# Changing a nanobody against a Thioalkalivibrio TIGR02444 family protein

Target, a TIGR02444 family protein from Thioalkalivibrio: MPDTRATGDFWSFAETAWNDPALRERLMAWQDHHGADVIRVLFAAWHPGPLAADDLDRLHARARDWSTRATLRIRALRRRLHTPERHALYRALLELELRAEHLGALHLLQECPPPAAAAAPNRRPRADTIGERLARLEPGLPPDERTRGAAELAAIPDPD

Starting nanobody, numbered sequentially: EVQLLESGGGEVQPGGSLRLSCAASGFTSSYDIMSWYRQAPGKQREWVSTIFFTGRTLYAESVKGRFTISRDNAKNTLYLQMSSLRAEDTAVYYCARIPSFGGYGPDDDLEVWGQGTLVTVKP

All structures and outcomes here are computed predictions, not laboratory measurements.

## Design 1

Problem: Is G105F predicted to make the binder less effective?

Solution: No, equally effective. In CDR3, Gly105 only grazes target Arg78 and Arg79, whereas phenylalanine rests against both. Contacts elsewhere come and go, perhaps cancelling any benefit. The starting design stays.

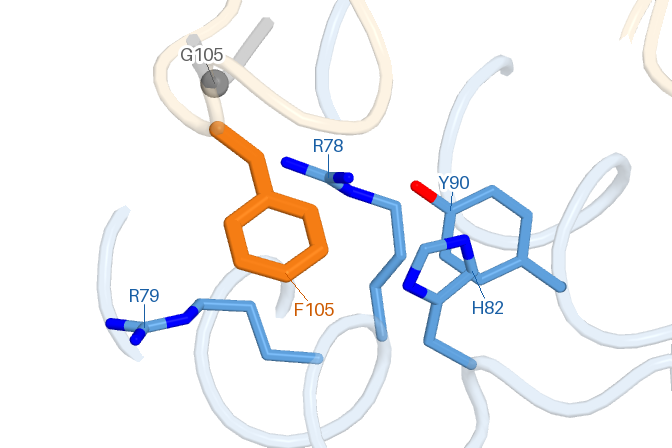
G105F beside target Arg78 and Arg79, with the old side chain gray, the new one orange and target residues blue. Dashes in these pictures mark polar contacts in a single prediction; the text goes by what most predictions agree on, which may be fewer bonds.

## Design 2

Problem: Is the F27L/Y31W version a better predicted binder than the starting design?

Solution: No, they are on par, and neither CDR1 change is kept. Phe27 touches target His82, His87 and Tyr90; leucine retains only Tyr90. Trp31 keeps tyrosine's packing against target Leu98 and His102, trading Arg99 for a hydrogen bond to Glu95.

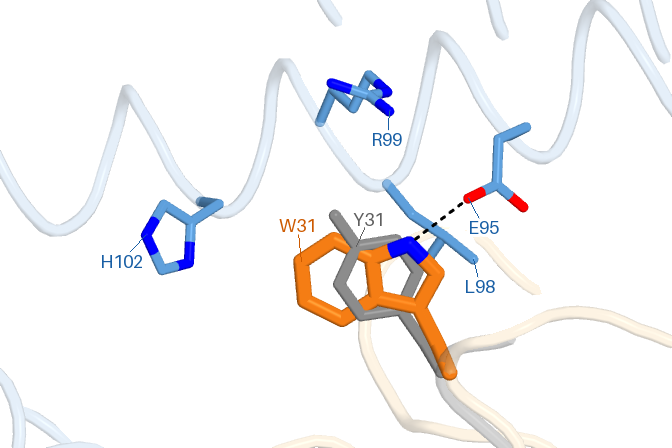
Y31W with target Glu95, Leu98, Arg99 and His102.

## Design 3

Problem: Does G103R/D109E improve predicted binding?

Solution: No, it is roughly neutral and is set aside. Gly103's backbone hydrogen bond to target Arg78 gives way to an arginine bond to the target's Gln31 backbone. Repulsion from nearby target Arg75 may offset this. Binder position 109 makes no stable contact either way.

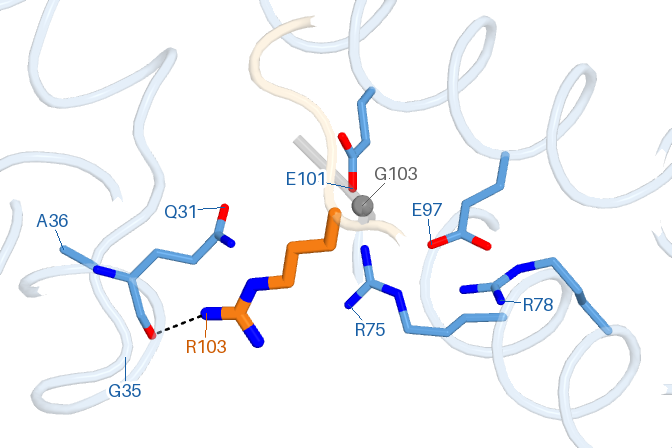
G103R with target Gln31, Arg75 and Arg78.

## Design 4

Problem: Does Y104L raise, lower or preserve predicted binding?

Solution: It preserves it. Tyr104's backbone bonds to target Gln31, while leucine only brushes that residue and its surroundings, so the bond seems dispensable here. Tyrosine stays.

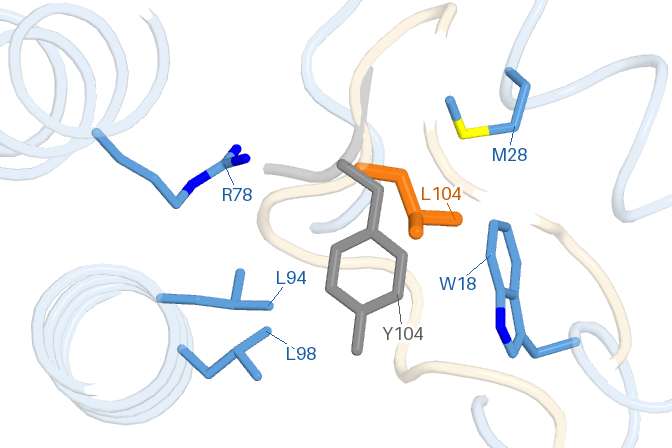
Y104L with target Trp18, Met28 and Arg78.

## Design 5

Problem: Would F27V/R56S/G103N be expected to bind better or worse than the best design so far?

Solution: Worse, so it is dropped. Ser56 loses arginine's salt bridge to target Glu15 and hydrogen bond to Thr16. Val27 retains target His87 and Tyr90 but loses His82, and Asn103 exchanges a backbone bond to target Arg78 for packing against Arg75. The missing charge pair is a plausible cause, though untested alone.

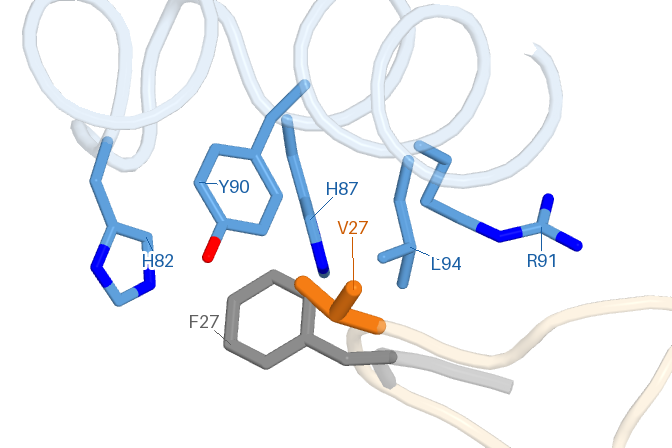
F27V with target His82, His87, Tyr90 and Arg91.

## Design 6

Problem: Does T28Q/Y31L make the modelled binder less effective?

Solution: No, equally effective, and neither change is kept. Gln28 turns threonine's faint contact with target Arg91 into a backbone hydrogen bond. Leu31 leaves tyrosine's site on target Leu98, Arg99 and His102 for Arg91 and Glu95. The new contacts may compensate for the old.

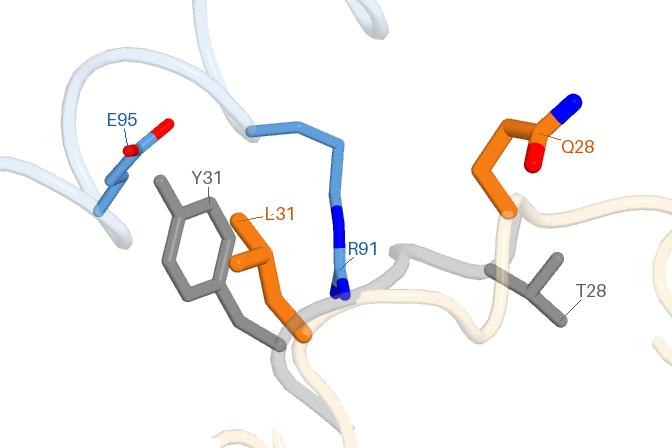
T28Q/Y31L near target Arg91 and Glu95, with the old binder overlaid on the new pose.

## Design 7

Problem: Is T28D/F53S/T54K a better predicted binder than the best design so far?

Solution: No, it is far poorer and is discarded. No reliable pose emerges, so any explanation rests on the old contacts. Phe53 covers target Trp11, Glu15 and His102, Thr54 hydrogen-bonds to Glu15, and Thr28 grazes target Arg91. Removing an aromatic ring and a hydroxyl together may unseat CDR2.

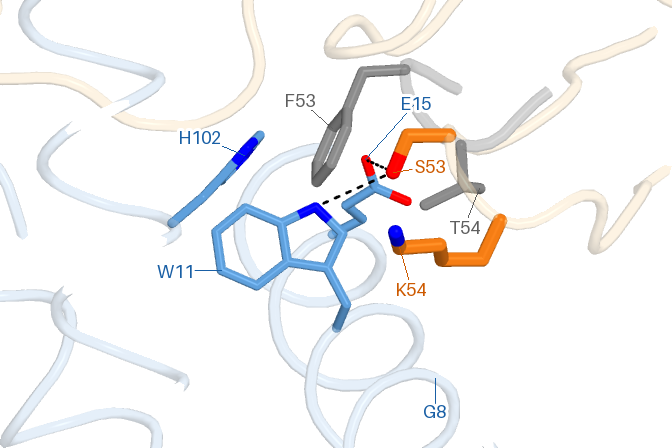
F53S/T54K with target Trp11, Glu15 and His102.

## Design 8

Problem: Does F27L alone improve computed binding?

Solution: Yes, and it becomes the best design so far. Leucine keeps target His87 and Tyr90 but releases His82, while binder Thr54 gains target Trp11. These contacts do not clearly explain the gain. Design 2 suggests that Y31W cancels it.

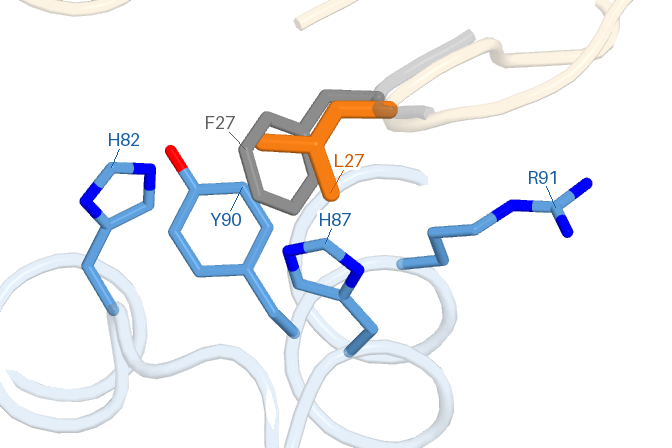
F27L with target His82, His87 and Tyr90.

## Design 9

Problem: Does L27Y/D108L raise, lower or preserve predicted binding?

Solution: It preserves it, and the F27L design stays. Tyr27 adds target His82 to leucine's contacts. Leu108 settles against target Tyr90 and Leu94, where Asp108 has no stable partner. Binder Tyr104 meanwhile loses target Met28 and Gln31, possibly balancing the added packing.

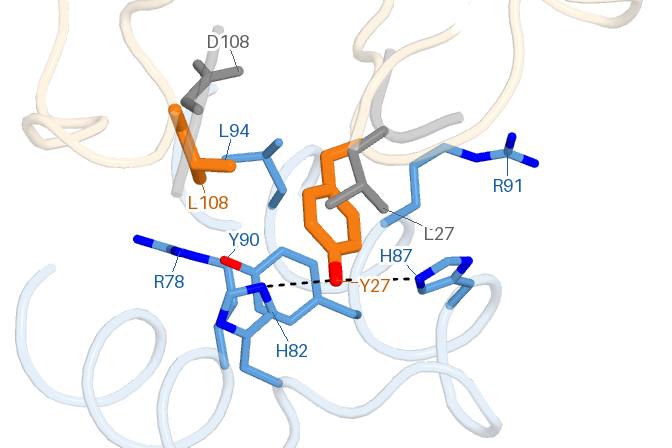
L27Y/D108L with target His82, His87, Tyr90 and Leu94.

## Design 10

Problem: Would Y31D/T54F/D107H be expected to bind better or worse than the best design so far?

Solution: Far worse, and it is rejected. The binder cannot be placed reliably. Asp31 puts a negative charge where tyrosine lies against target Glu95, Leu98, Arg99 and His102, and Phe54 lacks the hydroxyl that bonds to target Glu15. Either could hurt. Binder Asp107 has no stable contact to lose.

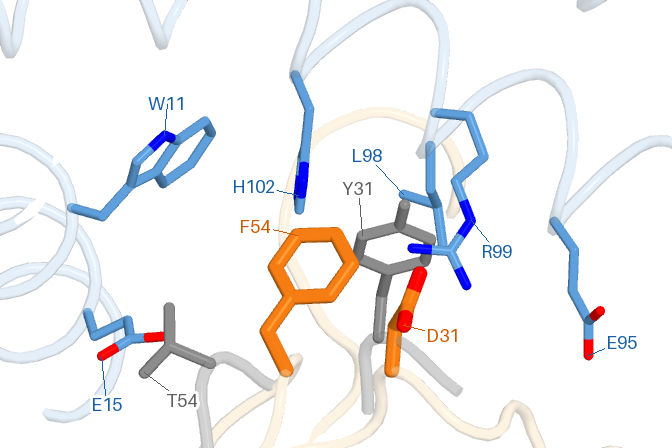
Y31D/T54F with target Trp11, Glu15, Glu95 and Leu98.

## Design 11

Problem: Is I98L predicted to make the binder less effective?

Solution: No, equally effective. Both isomers lie against target Arg24, which apparently accepts either hydrophobic shape. The change is not adopted here.

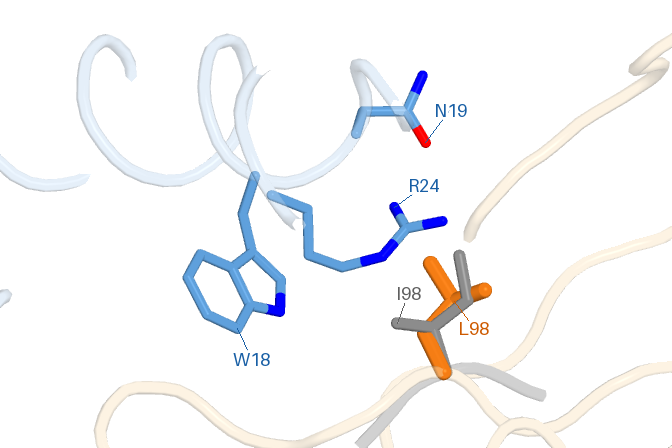
I98L with target Trp18, Asn19 and Arg24.

## Design 12

Problem: Is L27Y/S100N/D109N a better predicted binder than the best design so far?

Solution: Yes, it is the better binder, and all three changes carry forward. Tyr27 moves from leucine's site on target His87 and Tyr90 to lie against Arg91 and hydrogen-bond to Glu95. Asn100, like serine, makes only light contact, and Asn109 newly grazes target Met28. Binder Trp47, Thr50 and Leu58 also engage target Asn19. No single change can take the credit.

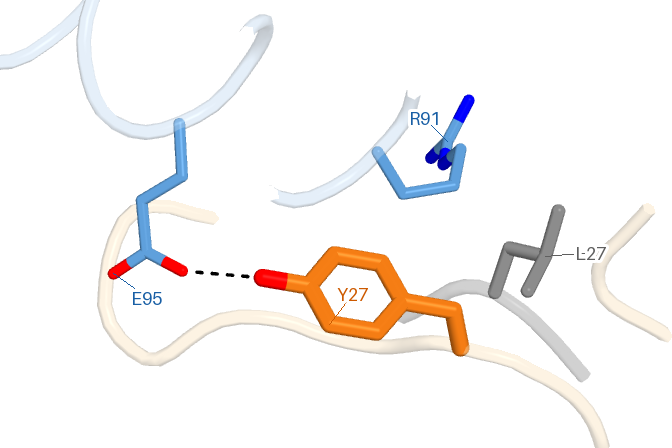
L27Y near target Arg91 and Glu95, with the old binder overlaid on the new pose.

## Design 13

Problem: Does F53V/R56S improve predicted binding?

Solution: No, it makes it far worse, yields no dependable pose and is dropped. Phe53 covers target Trp11 and His102, while Arg56 pairs with target Glu15 and bonds to Ser12 and Thr16. Valine and serine are probably too short to replace them, and serine lacks the complementary charge.

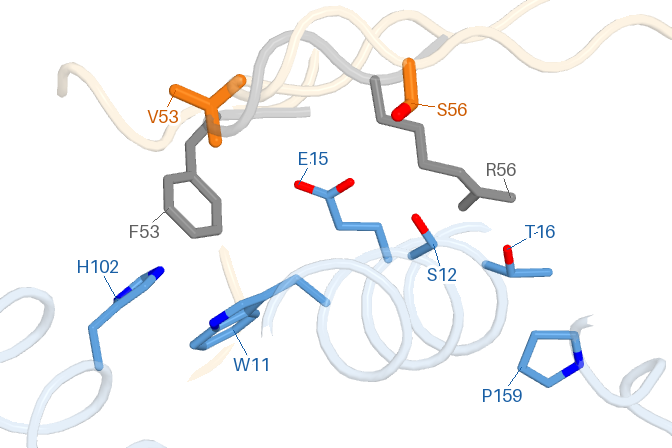
F53V/R56S with target Trp11, Ser12, Glu15, Thr16 and His102.

## Design 14

Problem: Does I98L/D107I raise, lower or preserve computed binding?

Solution: It raises it, and both changes are kept. Binder Leu98 retains target Arg24, and Ile107 brushes target Arg79 where aspartate has no stable contact. Binder Thr28 and Tyr104 gain hydrogen bonds to target Arg91 and Arg79, respectively. Since I98L alone is neutral in an earlier background, D107I or the combination may help indirectly.

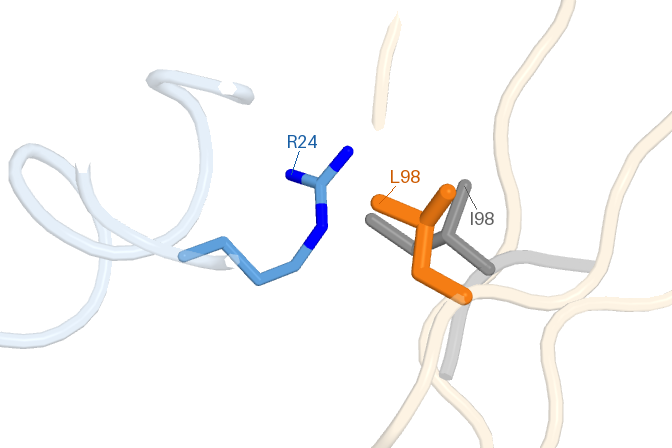
I98L beside target Arg24.

## Design 15

Problem: Would Y27F/L98W/G103R be expected to bind better or worse than the best design so far?

Solution: Far worse, so it is discarded. Tyr27 by now nestles among target His82, His87, Tyr90, Arg91 and Leu94, hydrogen-bonding to His87. Phenylalanine merely grazes His87, and neighbouring CDR1 bonds disappear. Trp98 keeps target Arg24, while Arg103 loses glycine's backbone bond to target Arg75 and approaches the like-charged Arg78. Both a loosened CDR1 and repulsion could contribute.

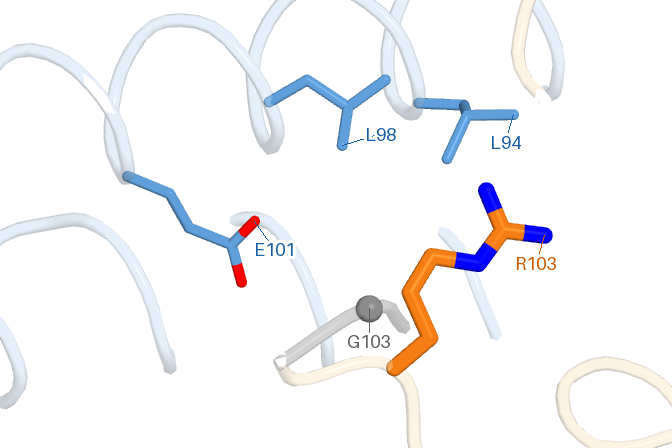
G103R with target Leu94, Leu98 and Glu101.

## Design 16

Problem: Does N100L make the modelled binder less effective?

Solution: Yes, far less effective, so asparagine stays. Asn100 rests against target Leu98 and hydrogen-bonds to His102. Leucine, similar in size but nonpolar, only skims target Trp18 and Leu98, suggesting that the amide matters.

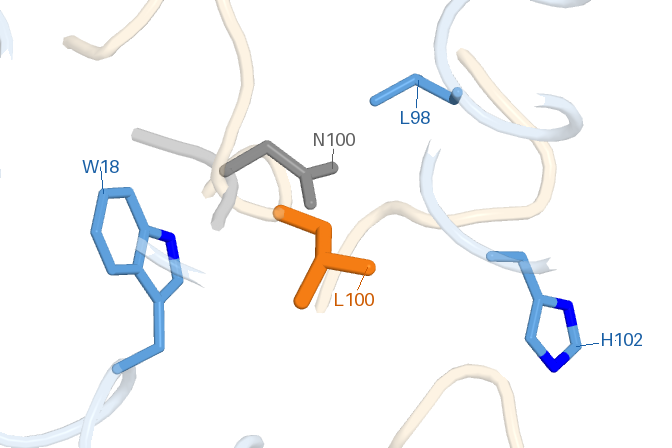
N100L with target Trp18, Leu98 and His102.

## Design 17

Problem: Is F101K a better predicted binder than the best design so far?

Solution: No, it is far poorer and is rejected. Phe101 fills a largely hydrophobic pocket of target Trp11, Ala14, Glu15, Trp18, Ile39 and Leu42. Lysine retains only Trp11, Trp18 and Ile39, and the pose shifts, probably because burying its charge is costly.

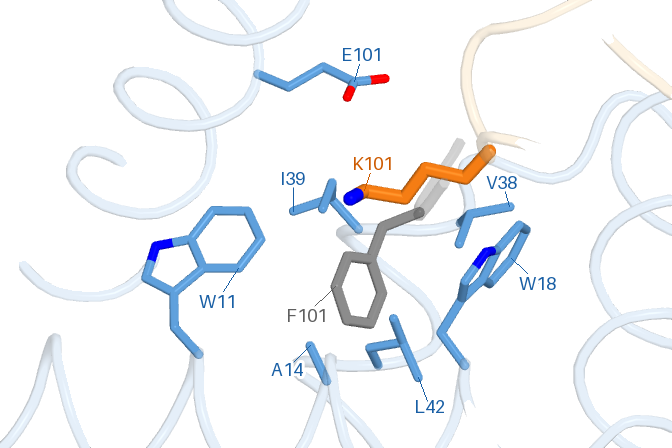
F101K with target Trp11, Trp18, Ile39 and Leu42.

## Design 18

Problem: Does F101M improve predicted binding?

Solution: No, it is roughly neutral, and phenylalanine stays. Methionine reaches only target Trp11, Ala14 and Trp18. It loses contacts as lysine does, yet is tolerated, suggesting that nonpolar character matters more than the ring.

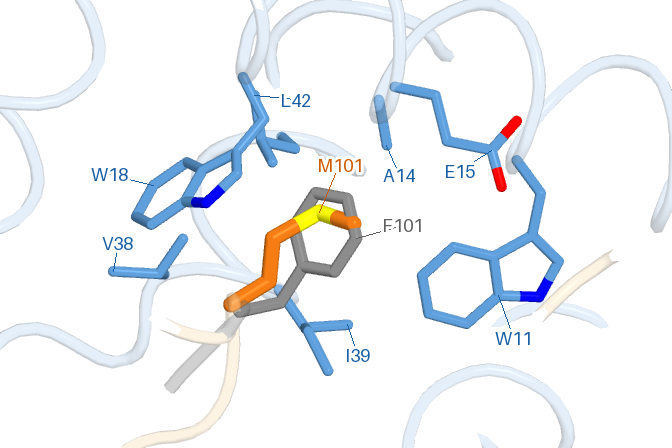
F101M with target Trp11, Ala14 and Trp18.

## What the predictions favor

Design 14 is the best overall. It carries F27Y/I98L/S100N/D107I/D109N and is predicted to bind far better than the start, with a confidently modelled interface.

Its sequence: EVQLLESGGGEVQPGGSLRLSCAASGYTSSYDIMSWYRQAPGKQREWVSTIFFTGRTLYAESVKGRFTISRDNAKNTLYLQMSSLRAEDTAVYYCARLPNFGGYGPIDNLEVWGQGTLVTVKP

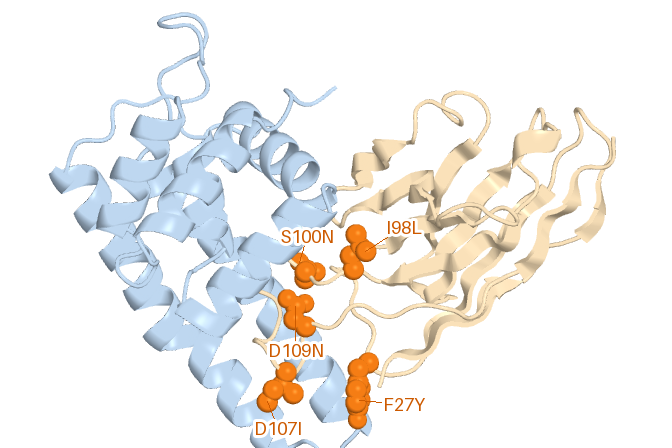
The final complex, with the target pale blue, the binder pale orange and side chains that differ from the start as orange spheres.

In CDR3, the predictions favor phenylalanine or methionine at 101 for the pocket around target Trp11 and Trp18, and asparagine at 100 to bond to target His102. Leucine or isoleucine at 98 suits target Arg24.

In CDR2, they favor keeping aromatic Phe53, hydroxyl-bearing Thr54 and positive Arg56 around target Trp11, Glu15 and His102, although these positions are only changed in combinations.

In CDR1, the favored design sets Tyr27 against target His87 and Tyr90, Ser29 and Ser30 against target Glu95, and Tyr31 along target Leu98. Position 27 appears to depend on context, since leucine also improves on phenylalanine.

The predictions argue against lysine at 101, leucine at 100, and combinations that strip away the CDR2 contacts or put an acid at 31. Extra packing alone, as at binder positions 105 and 108, brings no evident predicted gain.